Target, an HTH cro/C1-type domain-containing protein from Pseudonocardia: MNLLRLRFTHPDNLTDSEILMAASDLRSDHYRLRPQDVARIVEAVRRRHDLTAREIATLTGYPLRTVFRILRQR

Starting antibody Fv, VH and VL: VH: QVQLQQPGSELVRPGASVKLSCKASGYTLTGEVLHWVKQRPGQGLEWIGNIISPVGLVNYNEKFKRKATLTVDTSSNTAYMELSSLTSEDSAVYFCTVTTRNYWGQGTSVTVSS VL: DVVMTQTPLSLPVSLGDQASISCRSSQSLELGYGDTNLHWYLQKPGQSPKLLIYKVSNRASGVPDRFSGSGSGTDFTLKISRVEAEDLGVYFCSQRKESPKTFGGGTKLEIK

Predicted starting complex, target first:
Amino acid sequence: MNLLRLRFTHPDNLTDSEILMAASDLRSDHYRLRPQDVARIVEAVRRRHDLTAREIATLTGYPLRTVFRILRQR
Amino acid sequence: QVQLQQPGSELVRPGASVKLSCKASGYTLTGEVLHWVKQRPGQGLEWIGNIISPVGLVNYNEKFKRKATLTVDTSSNTAYMELSSLTSEDSAVYFCTVTTRNYWGQGTSVTVSS
Amino acid sequence: DVVMTQTPLSLPVSLGDQASISCRSSQSLELGYGDTNLHWYLQKPGQSPKLLIYKVSNRASGVPDRFSGSGSGTDFTLKISRVEAEDLGVYFCSQRKESPKTFGGGTKLEIK
Repeated sequence: MNLLRLRFTHPDNLTDSEILMAASDLRSDHYRLRPQDVARIVEAVRRRHDLTAREIATLTGYPLRTVFRILRQR
Repeated sequence: QVQLQQPGSELVRPGASVKLSCKASGYTLTGEVLHWVKQRPGQGLEWIGNIISPVGLVNYNEKFKRKATLTVDTSSNTAYMELSSLTSEDSAVYFCTVTTRNYWGQGTSVTVSS
Repeated sequence: DVVMTQTPLSLPVSLGDQASISCRSSQSLELGYGDTNLHWYLQKPGQSPKLLIYKVSNRASGVPDRFSGSGSGTDFTLKISRVEAEDLGVYFCSQRKESPKTFGGGTKLEIK
């Protein structure tokens, strides 16, 4: 199964492990995702895993300020 | 049930290194975040860092960045923490934990003694 | 680092007493978008810490309803309505607003 295709599945239908792996796959730019899909993955990681915004930035490869903006939704 | 297995104790000399193991049973570490925590009497709990398997991404508490090295061997389903340049300040109990599952190892008591 | 300060350091009780433990943070733990990541752990004698309360007030699986958490901002409280022998040990609060994860100094709940 291509783990990147799981990004199109609603996060509520993904396991904690699948969410973590989907977030790590954001480090690759092999696939284009809509901003709302990226936000859903980042929000799911923050909710379901014991990671801070800085640790999520490390995991996803996104700048810290981008992760903060997604999590604050402003 | 032992979901995370750690050796009970390690006796080491100052200046040496020690590699502490944390073996997961009943689930794989793939797709988990595993944390390491230090506990000294009177000092409470200190977070050392975490590792995200299998990608091997590590987040360190800056205090421990030059002291600890976190790894995971996915083939043996075992996380490791290596502590270097040991001093008496490193004498403590070290726990591994998968906090999402509320799994904690029983801790390894490291004693640094000349 | 966010400093977590617990009071009291030692809390002697008789079985059946109410108990109250305070945790204060050096900065607000409010995230501006969601839950406050303030957690409580219990370490029973000779054991590893275990999650007791997560996100201020949610009991972990298997935790009896005599445990309750409350608070906001910088001030948080853990209450035990009727202390039982299995509740004895050291209680830690922790924050995950920002890295590094930090813990309070602990409160030892013990028999008078």

The site is mostly helical. It includes a hydrophobic patch (L20, M21, L51, L59), the acidic D50 and E55, and a basic flank around R46 and R72. Antibody residues carry VH or VL, bare numbers belong to the target, and numbering runs sequentially along each chain. Every structure and outcome here comes from prediction, with nothing measured in a lab.

## Glycine at VH 59

Does VH N59G impair predicted binding? Yes, it does. VH N59, in CDR-H2, packs against E55 and hydrogen-bonds to T58, while glycine keeps no steady contact. VH I52 also slips off L20 and L59, so the asparagine may help seat the loop. The starting design remains the parent sequence.

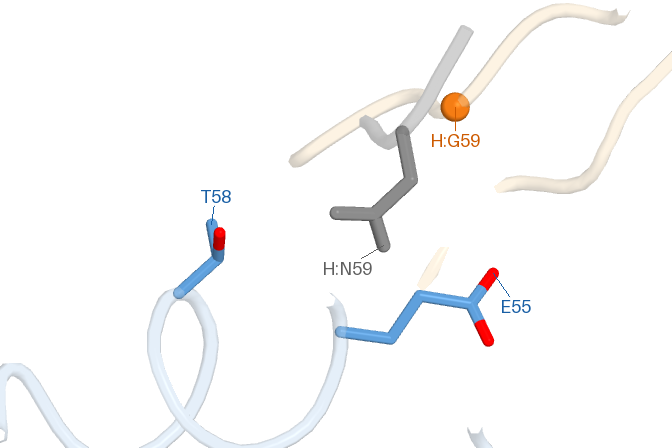
VH N59G beside E55 and T58, with the old side chain gray, the new one orange and target residues blue. Throughout, dashed lines are the polar contacts of just the one model drawn; the description keeps to bonds found in a majority of the models.

## Arginine at VH 59

Does predicted binding survive VH N59R intact? No, it weakens sharply. Arginine lies against E55 but forms no salt bridge and loses the T58 hydrogen bond. Neighboring contacts shuffle, suggesting that the long side chain fits awkwardly despite its complementary charge.

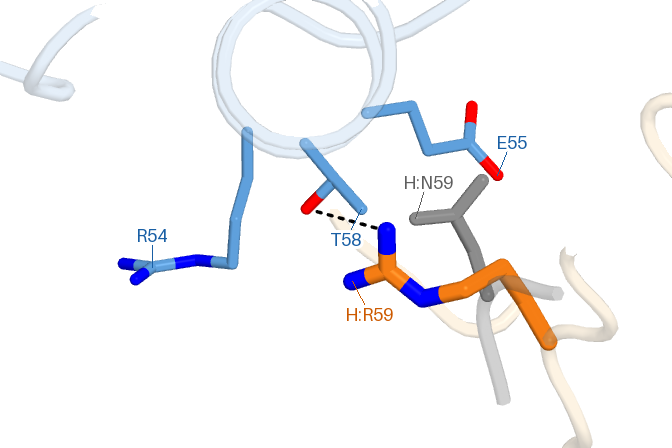
VH N59R with R54, E55 and T58.

## VH 52, VH 100 and VL 37

Would VH I52L, VH T100P and VL N37D leave binding unaffected? No, it is predicted to drop. VH I52 touches L20, L51 and L59, whereas leucine keeps only L59. The proline gains packing on R48 and the aspartate a salt bridge to R46, but hydrogen bonds to D50 and E55 vanish elsewhere. Poorer hydrophobic fit may contribute, though the swaps cannot be separated.

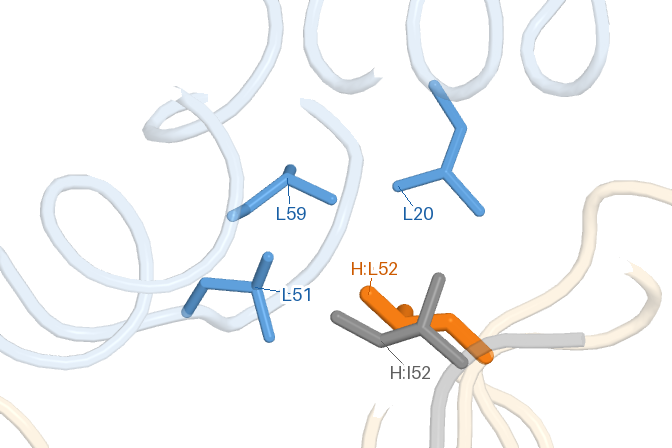
VH I52L among L20, L51 and L59.

## VH 30, VH 59 and VL 98

Does modelled binding rise after VH T30Q, VH N59L and VL E98L? No, it falls. VH Q30 only grazes S17, like the threonine, and VL L98 gains contact with F68. VH L59 packs on E55 and T58 but cannot hydrogen-bond. VL S99 also loses its bond to E55, and VL K101 its bridge to D50, so the added packing seems a poor trade.

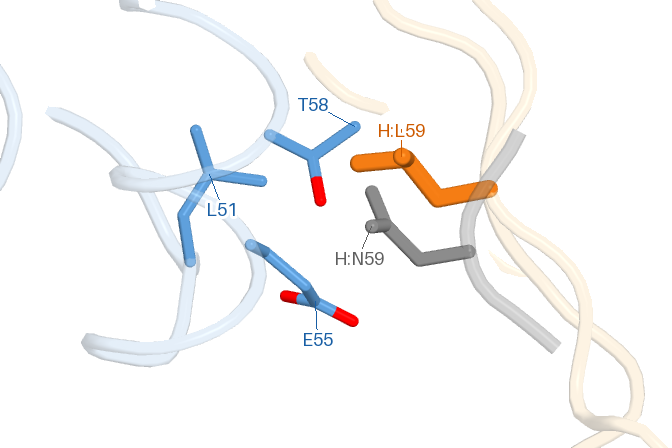
VH N59L near L51, E55 and T58.

## VH 59, VL 37 and VL 55

Do VH N59T, VL N37K and VL K55F impair predicted binding? Yes, severely, and no reliable complex emerges. Threonine alters a contact with E55 and T58, while the VL positions originally just brush R46 and R47. Lysine near R46 could be repelled, but there are no new contacts to check.

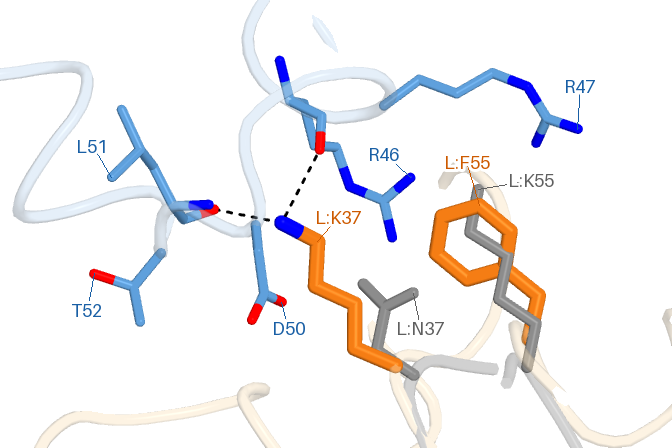
VL N37K and VL K55F with R46, R47, D50, L51 and T52.

## VH 35, VH 50 and VL 37

Is binding expected to survive VH H35Y, VH N50V and VL N37Y? No, it weakens greatly, and the placement becomes uncertain. In the parent, VH H35 hydrogen-bonds to D50 and VH N50 to E55. Valine cannot offer that bond, and the tyrosines may crowd the area around D50 and R46.

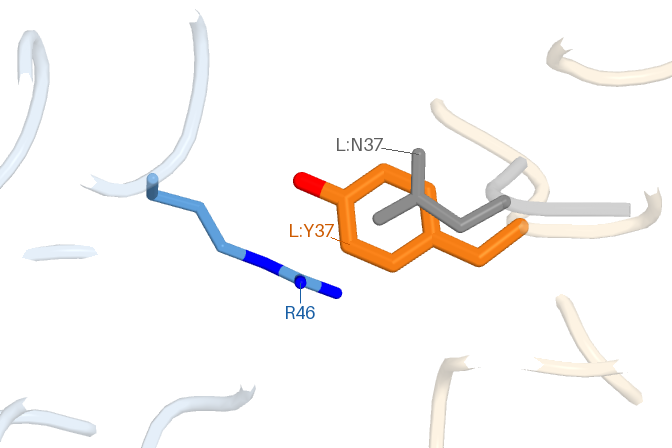
VL N37Y beside R46, with the mutant overlaid on the parent's pose.

## VH 30, VH 50 and VL 33

Would VH T30S, VH N50G and VL Y33L leave predicted binding unchanged? No, it drops steeply, with no trustworthy pose. VH T30 hardly meets S17, but glycine removes the VH N50 bond to E55, and leucine replaces a ring resting on L71 and R72. Losing that bond again is suggestive, though not isolated.

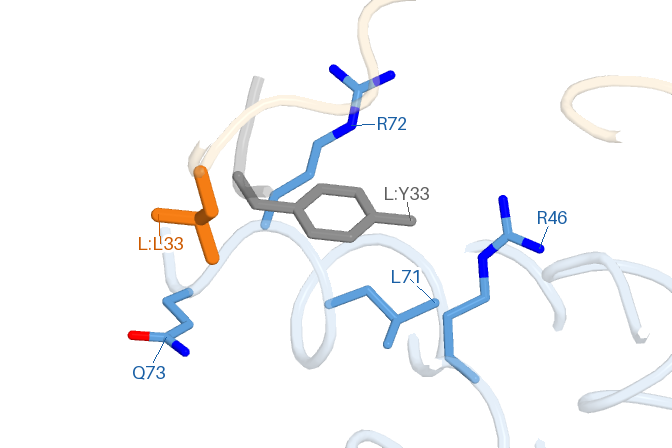
VL Y33L near R46, L71, R72 and Q73, with the mutant overlaid on the parent's pose.

## Aspartate at VH 54

Does computed binding rise after VH P54D? No, it falls a long way, and the model cannot place the antibody confidently. VH P54 rests on M21. Aspartate puts charge against the hydrophobic patch and frees a backbone that proline restrains, and either could be costly.

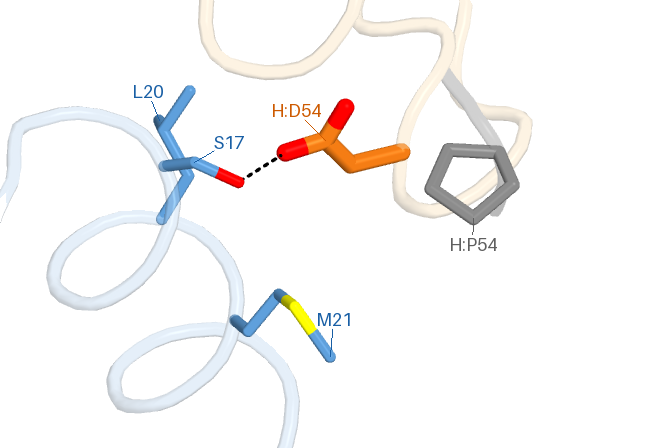
VH P54D beside S17, L20 and M21.

## Tryptophan at VH 52

Does VH I52W impair predicted binding? Yes, heavily, leaving no dependable pose. Isoleucine nestles among L20, L51 and L59, where an indole is probably too bulky. Together with the leucine mutant, this suggests that shape matters as well as hydrophobicity.

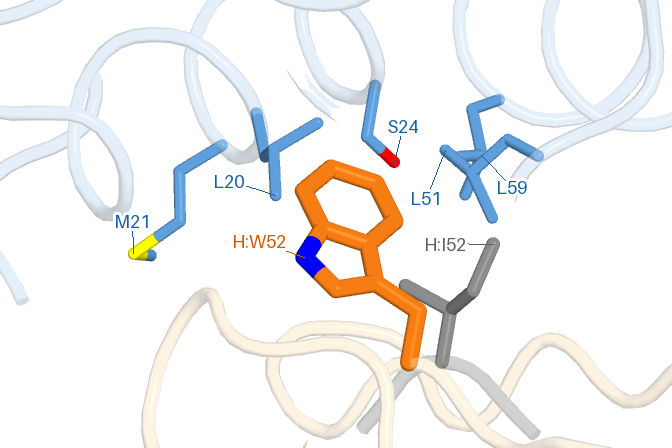
VH I52W with L20, M21, S24, L51 and L59.

## VH 32, VL 97 and VL 99

Does predicted binding survive VH E32D, VL K97Y and VL S99N? Yes, and it improves. In CDR-L3, tyrosine hydrogen-bonds to R72 where lysine merely skimmed T52. Asparagine keeps the serine's bond to E55, packs against it and adds a bond to T52. VL L31 also settles onto F68 and L71.

These gains seem to outweigh lost hydrogen bonds from VH G31 to S17 and VH T99 to D50, and the like charge that VH D32 brings near D16. No swap can be credited alone, and all three enter the parent sequence.

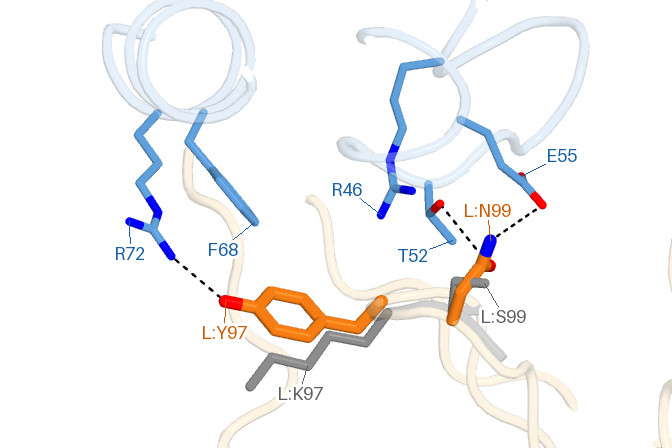
VL S99N and VL K97Y with R46, T52, E55, F68 and R72.

## VH 59, VL 35 and VL 97

Would VH N59Y, VL D35W and VL Y97F leave binding unaffected? No, a large drop is predicted. VH Y59 adds packing on T58 and a bond to the E55 backbone, and VL W35 spreads over E43, R46, R47 and L71. However, tryptophan gives up the aspartate's salt bridge to R46, and phenylalanine lacks the hydroxyl that reached R72. Those polar links may be worth more than extra surface.

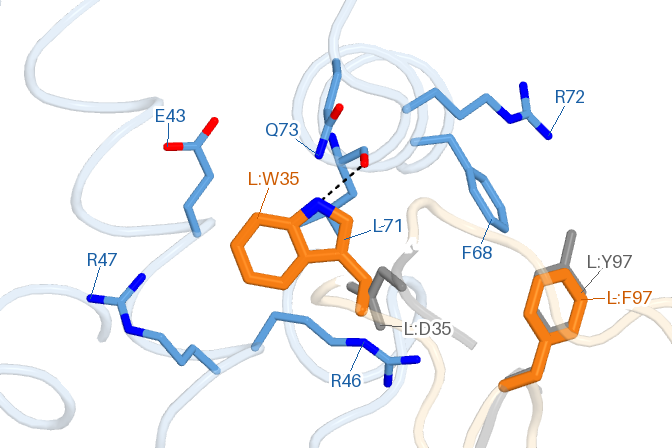
VL D35W and VL Y97F with E43, R46, R47, F68, L71, R72 and Q73.

## Proline at VL 33

Does modelled binding rise after VL Y33P? Yes, it rises. In the current parent, the tyrosine lies against R74, while proline reaches both R72 and R74. Its compact ring may fit better or steady CDR-L1. The parent sequence takes this swap.

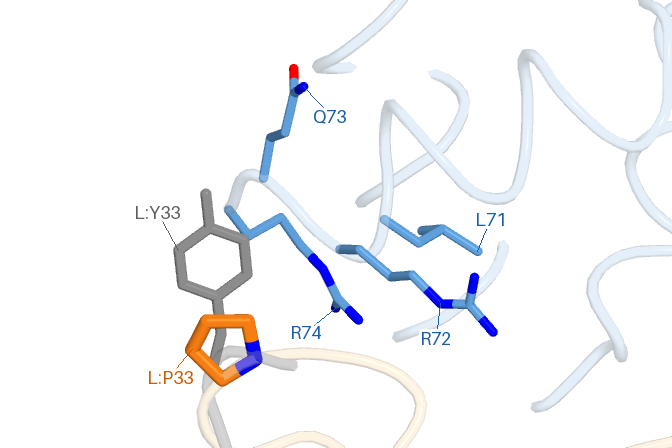
VL Y33P beside L71, R72, Q73 and R74.

## VH 55, VH 100 and VL 31

Do VH V55Q, VH T100D and VL L31D impair predicted binding? Yes, greatly. Glutamine adds a hydrogen bond to S24, which valine only packed against, and VH D100 stays on H49. VL D31 bridges to R46 but abandons the leucine's packing on F68 and L71, while VH P54 leaves L20 and M21. Lost hydrophobic contact is a plausible cause.

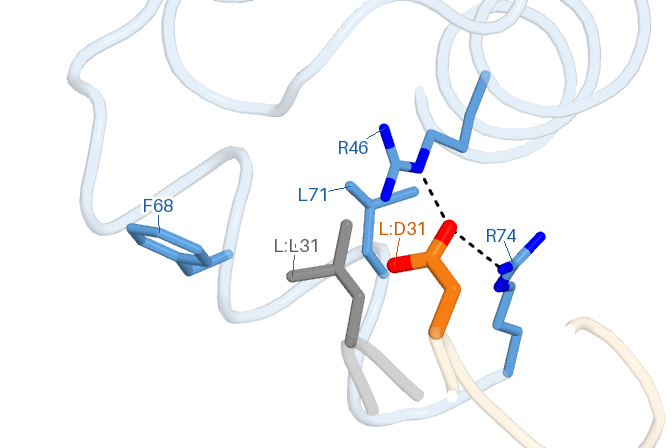
VL L31D with R46, F68, L71 and R74.

## Histidine at VH 100

Does predicted binding survive VH T100H intact? Yes, it stays about level. Both side chains rest on H49. VH D32 moves away from D16 and VH V55 from S24, changes that may offset each other. The parent keeps threonine.

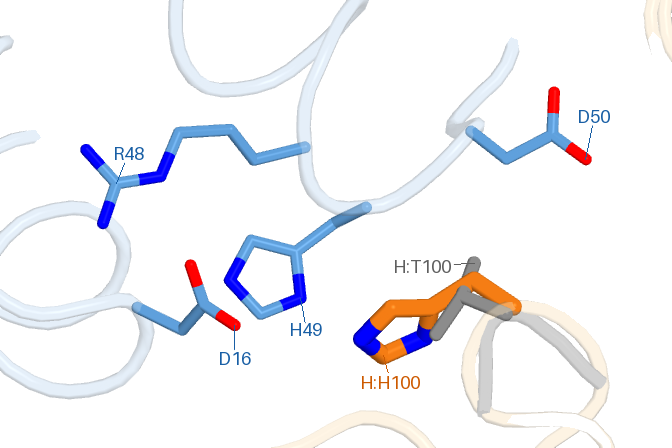
VH T100H with D16, R48, H49 and D50.

## VH 53, VL 97 and VL 98

Would VH S53F, VL Y97W and VL E98K leave modelled binding unchanged? No, it plunges, and no convincing complex forms. VH S53 and VL E98 only skirt L20 and T52, while VL Y97 bonds to R72. Added bulk, the lost hydroxyl or positive charge near the arginines could each be responsible.

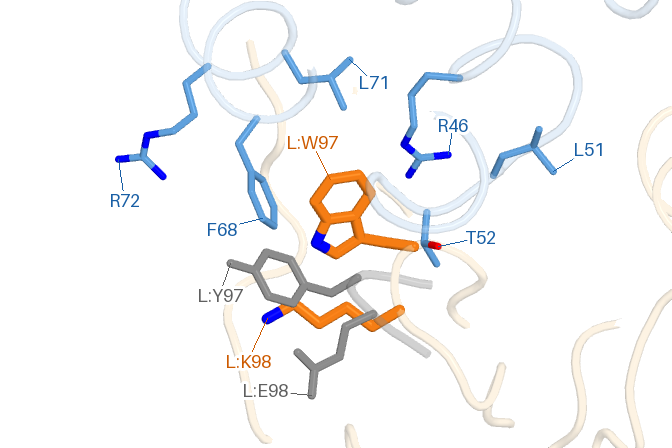
VL Y97W and VL E98K with R46, L51, T52, F68, L71 and R72.

## What the target favors

The best design carries VH E32D with VL Y33P, K97Y and S99N, and its predicted binding is far better than the start's, with a confidently modelled interface.

Its sequences: VH: QVQLQQPGSELVRPGASVKLSCKASGYTLTGDVLHWVKQRPGQGLEWIGNIISPVGLVNYNEKFKRKATLTVDTSSNTAYMELSSLTSEDSAVYFCTVTTRNYWGQGTSVTVSS VL: DVVMTQTPLSLPVSLGDQASISCRSSQSLELGPGDTNLHWYLQKPGQSPKLLIYKVSNRASGVPDRFSGSGSGTDFTLKISRVEAEDLGVYFCSQRYENPKTFGGGTKLEIK

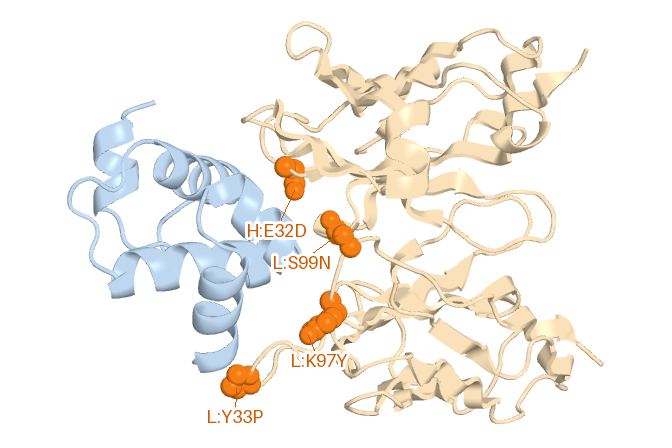
The final complex, with the target pale blue, the antibody pale orange and side chains that differ from the start as orange spheres.

The predictions favor modest nonpolar side chains on the hydrophobic surfaces: VH I52 on L20 and L51, VH P54 on L20 and M21, and VL L31 on F68 and L71. Around E55 they favor compact amides at VH 50, VH 59 and VL 99, alongside a salt bridge from VL K101. D50 pairs with VL R96 and takes hydrogen bonds from VL N37 and VL H39. On the basic flank, VL D35 bridges R46 and R74, VL Y97 bonds to R72, and VL P33 packs against R72 and R74.

They argue against great bulk at VH 52, aspartate at VH 54 and replacing VH N59. Mutants with several swaps also caution, less directly, against trading polar links for bulk or hydrophobic packing for charge.